# Shaping a minibinder around a methionine on a fatty acid-binding protein

A methionine projects from a helix of the target, an adipocyte-like fatty acid-binding protein from Haliotis, into the middle of its interface with a 94-residue minibinder. Every structure and outcome here is a prediction, with no affinity measurement behind it.

Target sequence: MAESQSNADIIKEIRTKFVGKWKMVESNNFEAFLKEMDAPFLARKMVSTMKPDCEISIIDDQVRIYMSAMVKSQEFLFRFGETFDQDMPHGKAKLHPTFVDGKIVFDVDPVDSKHKKHKMIREIKDGKLILTLEAGNTVATRIFERA

Starting binder: SFEKYLKFLMSDKSSDAPKVQFLYKLLDTVEGDGEITADKAKSLIKKMAEYAEKNGYDASKIKSLKKQLDDPNLTEEEIIIILMKAIAVLLKKK

Computed backbone of the complex, before any changes:
């Protein structure tokens, strides 16, 4: 009973707080995060310079997070509690999506165990969408405002 | 490697195109820490323009982007954006 309502409550919260179009206005420490993830020099520079727009929507019972930039777009399509496969810059990974304390949390497990795990956390704070990226002791943030 | 990041950034399947192989080789040779300079970006874009000319592609837009790097007031971000634009121009089909 409570677990089923909890999922429906989660989707209502996503629809209320997260759904919409978001434009990046700030990025902090992202190049250091990419270096921690072993990204090569020019790749770090190029990826750090990209300021993707973010669109969050709900398609049936799935959450869609669409990141679009000048040369590359990426789509995450998922149900909380269900691991899904994703192509990531470091290669293929399994993403474990959970909703914890009002936050969308991806635990990212690379298929190749030689590559490092990281965490992507999205939350709404003061009307802004905050993406936090964690790997090892490195923390980066990318901040979005409603478009 | 840089090849994986470039493939991810391009999102495209022109996998065996000689242009893509040229770019992987060119960009993967760049090592460093700190900032990318306008001189480094000019050197890379010059090689892209030379490749375009040798292989029958229009190099005029690539050369125009190289000239933009003559502005001494560019930020590193602006330099990288110009470099990314040159890569995109070279990768367009003609």

The methionine is target M46, which lies with F41, L42, A43, V47 and M50 on a greasy surface, bordered by target K72 and P89. Substitutions always refer to the binder. Each round is built on, and compared with, the best design so far, called the working design.

## Helices 1 and 5 and the loops

Round 1 combines D33S, E77M, I80F and L83I. Binder D33 forms salt bridges with target K35 and R44, and E77 with target K51. Binder I80 rests on target K45, M46 and T49, while L83 grazes target L42. The set is predicted to be severely damaging and is dropped. No reliable pose emerges, so lost charge pairs and crowding at position 80 are only possible causes.

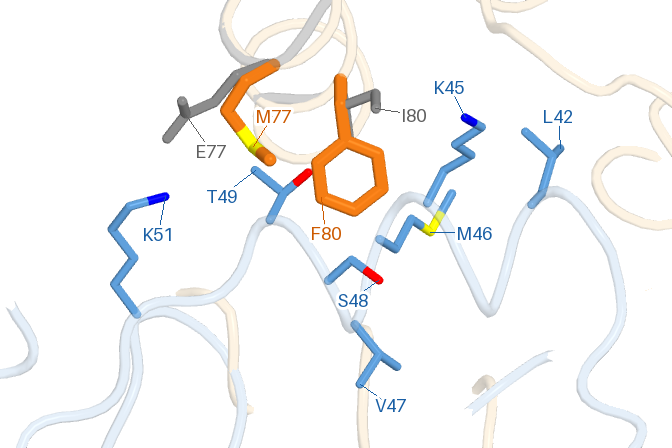
I80F and E77M overlaid on the earlier pose near target K45, M46, T49 and K51, with old side chains gray, new ones orange and target residues blue. Here and below, any dashes link polar atoms that lie close in one sampled model; the description keeps to bonds found in a majority of the models.

Round 2 tries Y5V, L9V, E77Q and L83Y. Binder Y5 lies against target A39, P40, A43, P89 and H90, and L9 against target M46, V47 and M50. Predicted binding is impaired, and the set is discarded. The pose shifts: V5 moves to target M46 and V9 to target L42 and A43, while Q77 hydrogen-bonds to the target's T49 backbone. The short valines may underfill the original sites.

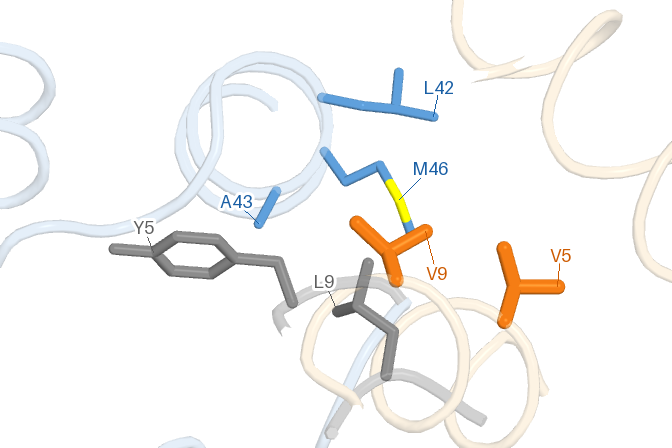
Y5V and L9V near target L42, A43 and M46, with the old binder overlaid on the new pose.

Round 3 brings Y5W, L27F, D33E and G34E. Besides the contacts of Y5 and D33, binder L27 touches target L42 and G34 makes a backbone hydrogen bond to target K45. The combination is predicted to be tolerated, leaving the working design unchanged. W5 additionally reaches target L34 and V47, perhaps offsetting the polar bonds lost at binder positions 5, 33 and 34.

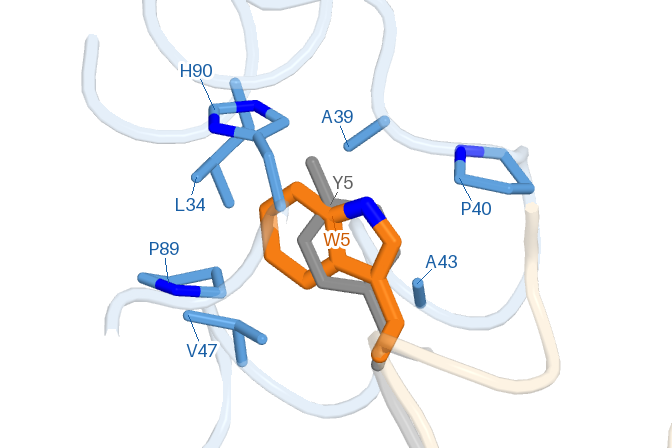
Y5W among target L34, A39, P40, A43, V47, P89 and H90.

Round 4 makes K4E, E31I, E35D and L83I, all at marginal contacts. Binder K4 brushes target P89, H90 and H115, and both glutamates skim target F41. The prediction is strongly impaired binding, so none is kept. In a shifted pose, I31 meets target L42, but binder Y5 leaves target H90 and L9 leaves target M50. No single substitution can be blamed.

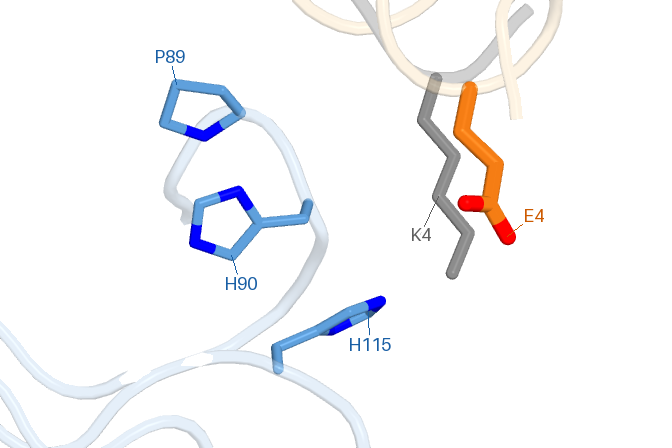
K4E near target P89, H90 and H115.

Round 5 tests S11Y, V30I, M84V and I87K. Binder S11 touches target K72, V30 covers target F41 and L42, and M84 and I87 both meet target M46. This variant is predicted to be very damaging and is set aside. Its placement is uncertain, but a shorter side chain and a new charge plausibly suit the greasy methionine poorly.

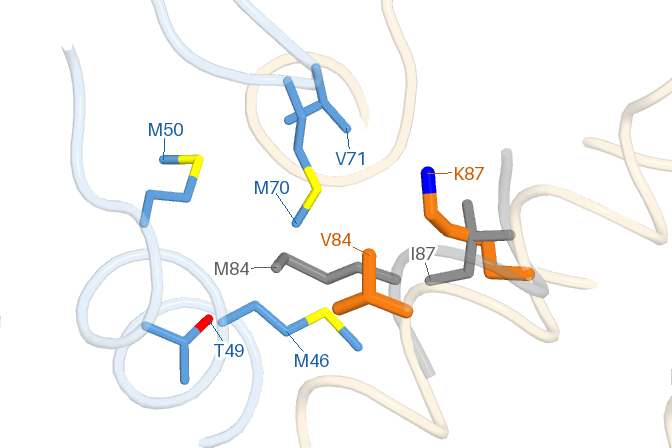
M84V and I87K near target M46, T49, M50, M70 and V71.

## Helix 1 at the target's proline rim

Round 6 makes K4A alone, removing the lysine that skims target P89, H90 and H115. It is predicted to be tolerated but is not adopted. A4 still grazes target P89, and binder F8 loses its backbone hydrogen bond to target K72. The lysine seems to contribute little here.

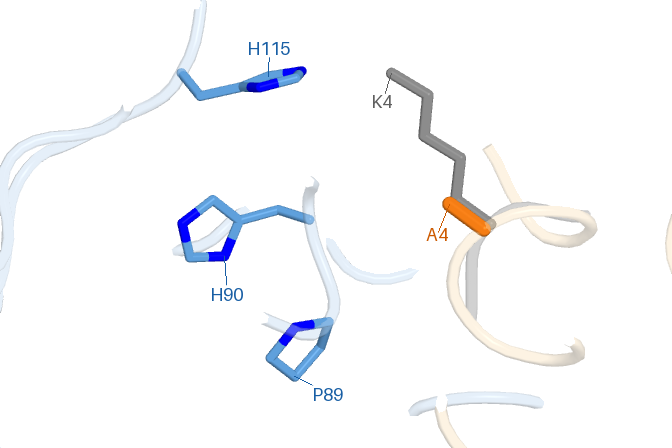
K4A beside target P89, H90 and H115.

Round 7 replaces the same lysine through K4S. Predicted binding is essentially unchanged, and K4 stays. The serine lightly touches target P89, H90 and G91. Binder Y5 loses its hydrogen bond to target H90, suggesting that this bond is dispensable.

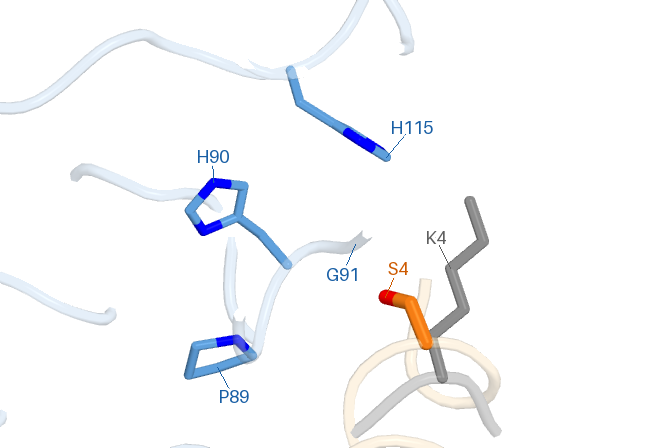
K4S near target P89, H90, G91 and H115.

Round 8 combines L6N, F8W, I36F and E77K. Binder L6 has no lasting contact, F8 lies against target K72, Q74, D87, M88 and P89, I36 touches target F41, and E77 pairs with target K51. The set is predicted to be advantageous and becomes the working design.

W8 stays against target K72, M88 and P89 and hydrogen-bonds to the target's D87 backbone, a bond the phenylalanine ring cannot make. F36 covers both F41 and L42 of the target, and binder D12 engages target K72 and S73. N6 and K77 make only glancing contact. The larger rings may outweigh the lost salt bridge, though credit belongs to the whole set.

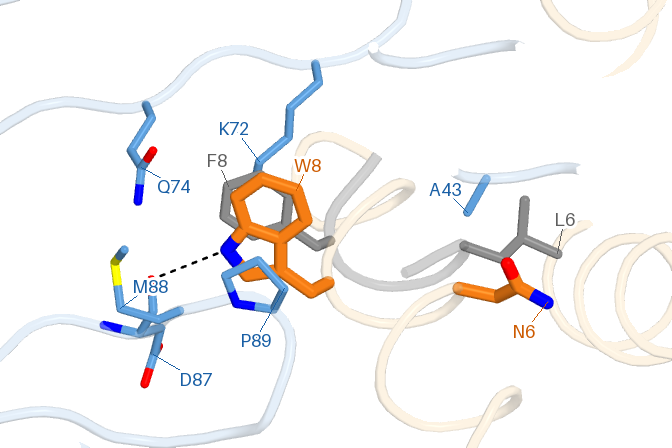
F8W and L6N near target A43, K72, Q74, D87, M88 and P89.

Round 9 makes W8R, replacing the ring that rests on target K72, M88 and P89. This is predicted to impair binding, so W8 remains. R8 hydrogen-bonds to the target's S73 backbone but gives up the ring's packing, and binder D12 loses contacts too. A flexible, charged side chain probably fits poorly between a lysine and nonpolar neighbors.

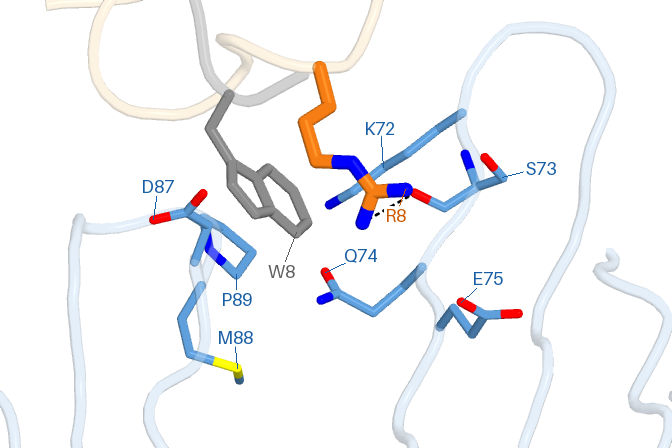
W8R near target K72, S73, D87, M88 and P89.

## The target's central helix and its flanks

Round 10 introduces L83F, where the leucine now rests on target L42. Binding is predicted to improve, and the substitution joins the working design. F83 spans target L42 and M46, and binder I87 gains contact with target V71. The broad ring likely buries more of the hydrophobic center.

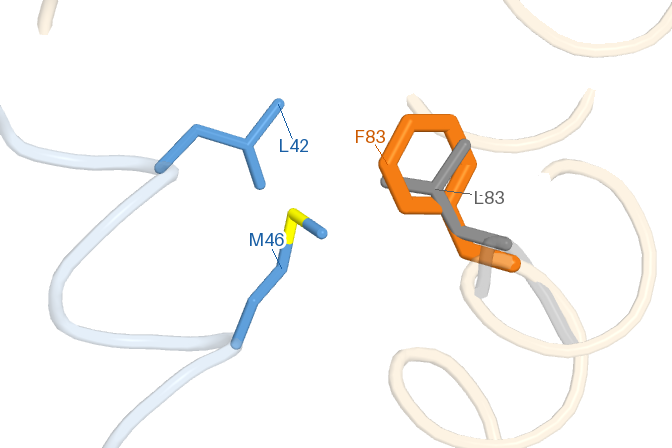
L83F against target L42 and M46.

Round 11 tries L9F, M10H, K13E and E35I. Binder L9 now touches target A43, M46, V47 and K72, while K13 lies along target V71 and K72 and hydrogen-bonds to target S73. Binder M10 and E35 are peripheral. The set is predicted to be highly damaging and is rejected. H10 bonds to target V71 and S73, but E13 disengages, F9 leaves target A43 and V47, and binder L27 loses target M46. The new bonds apparently cannot compensate.

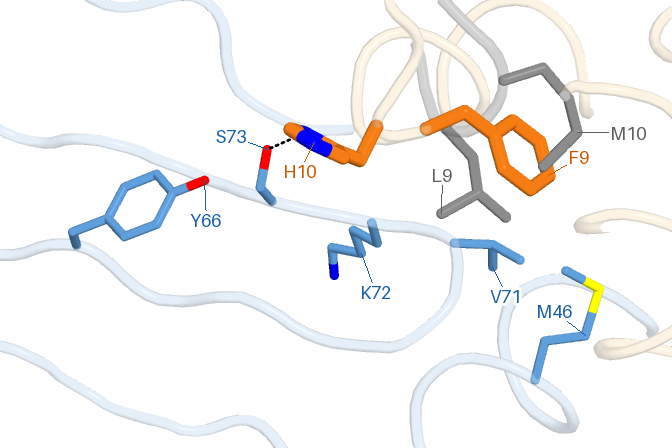
L9F and M10H near target M46, V71, K72 and S73, with the old binder overlaid on the new pose.

Round 12 brings V30L, D33E, K77P and I87L. Binder V30 covers target F41 and L42, D33 pairs with target R44, K77 skims target T49, and I87 meets target M46 and V71. Predicted binding is sharply impaired, so the working design stands. L30 loses target L42, L87 loses target V71, and E33 switches to target K35. Altered side-chain shapes may loosen the fit, and proline may disturb helix 5.

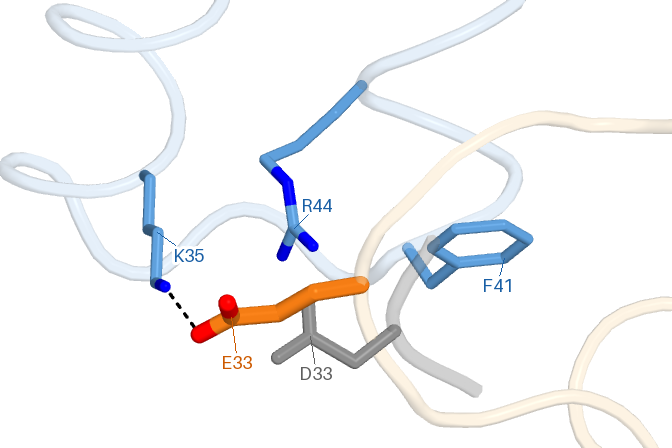
D33E near target K35, F41 and R44.

Round 13 combines K4N, Y5M, V30I and F83D. Binder K4 and Y5 sit by target P89, while V30 and F83 share target L42. These substitutions are predicted to be severely damaging and are not retained. M5 loses target H90, I30 loses target L42, and D83 disengages. A carboxylate replacing the ring over target L42 and M46 is a likely, though unisolated, cause.

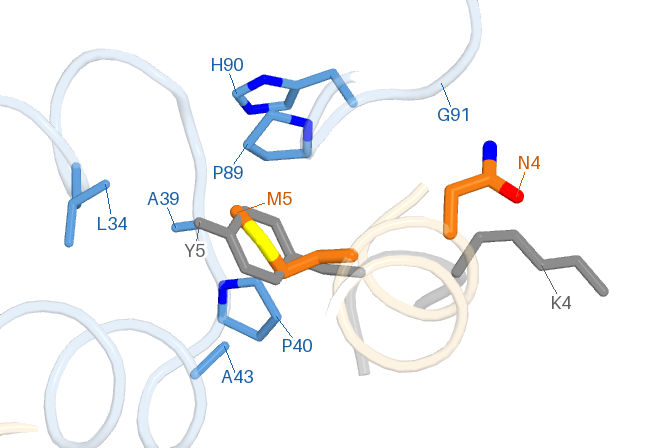
Y5M and K4N near target A39, P40, A43, P89 and H90.

## Helix 1 and the adjoining loop

Round 14 makes Y5W alone, at the tyrosine touching target A39, P40, A43, P89 and H90. It is predicted to impair binding greatly, and Y5 stays. W5 keeps those neighbors and adds hydrogen bonds to target P89 and H90, yet binder L27 loses target M46 and I87 loses target V71. The larger ring may unsettle distant packing in this design, although it was tolerated in round 3 with different companions.

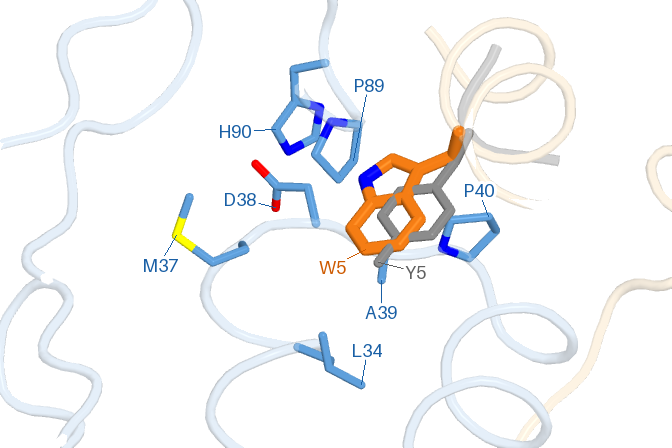
Y5W near target A39, P40, P89 and H90.

Round 15 repeats K4A, where the lysine now only brushes target P89. The substitution is predicted to be strongly damaging and is dropped. A4 makes the same faint contact, while binder L27 loses target M46 and binder K77 nears the like-charged target K51. Local contacts do not explain the contrast with round 6.

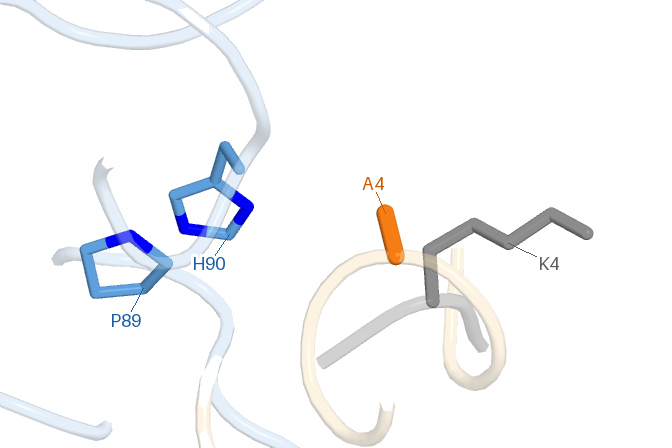
K4A beside target P89 and H90.

Round 16 tests K13S, shortening the lysine that meets target V71, K72 and S73. Impaired binding is predicted, so K13 is kept. S13 makes no lasting contact, although binder S11 gains a hydrogen bond to target K72. Serine is probably too short to reach this edge.

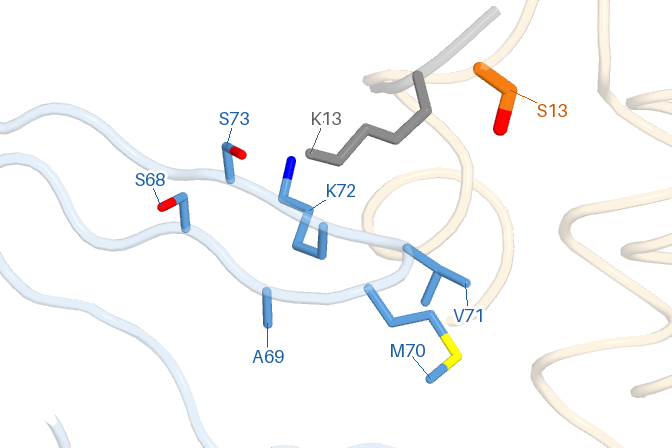
K13S near target V71, K72 and S73.

Round 17 makes F2L, L9I, I80P and K85E. Binder F2 grazes target D38 and P40, L9 and I80 both contact target M46, and K85 touches target M70. The set is predicted to be very damaging and is discarded. No dependable pose is found, though a proline within helix 5 could well distort the binding face.

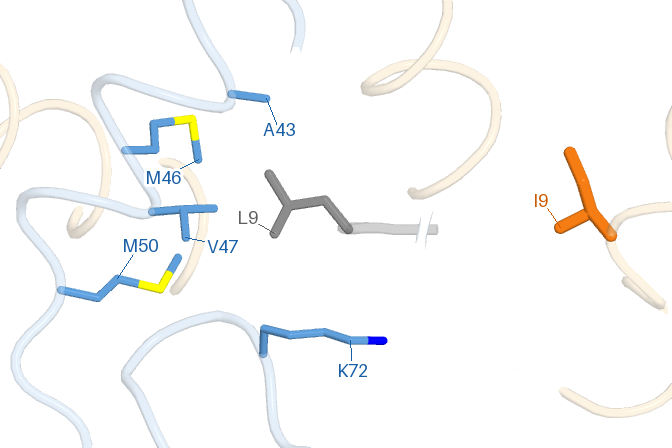
L9I overlaid on the earlier pose near target A43, M46, V47, M50 and K72.

## What the target asks of a binder

The best design is that of round 10, carrying L6N, F8W, I36F, E77K and L83F. It is predicted to bind better than the start, with a confidently modelled interface.

Final binder: SFEKYNKWLMSDKSSDAPKVQFLYKLLDTVEGDGEFTADKAKSLIKKMAEYAEKNGYDASKIKSLKKQLDDPNLTEKEIIIIFMKAIAVLLKKK

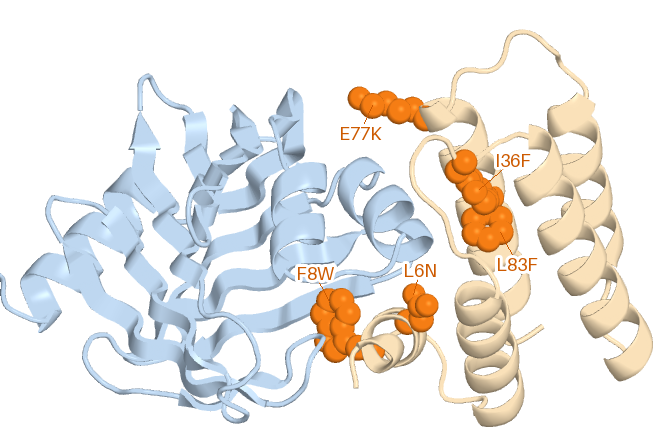
The final complex, with the target pale blue, the binder pale orange and side chains that differ from the start as orange spheres.

The predictions favor a close hydrophobic cover over target F41, L42 and M46. Binder L9, L27, I80, F83, M84 and I87 surround the methionine, while V30 and F36 cover the other two residues. Phenylalanine at position 83 has the most direct support, since it was introduced alone.

At the rim, they favor tyrosine at binder position 5, tryptophan at 8 and a long lysine at 13, facing the target around P89 and V71 to S73. Binder D33 and E76 supply salt bridges to target R44 and K45, though neither was tested alone.

The predictions argue against arginine at binder position 8, serine at 13 and, in the final design, tryptophan at 5 or alanine at 4. Less directly, they disfavor charges or shortened side chains facing target M46, and prolines in helix 5. Extra hydrogen bonds at the rim do not appear to repay lost packing at the center.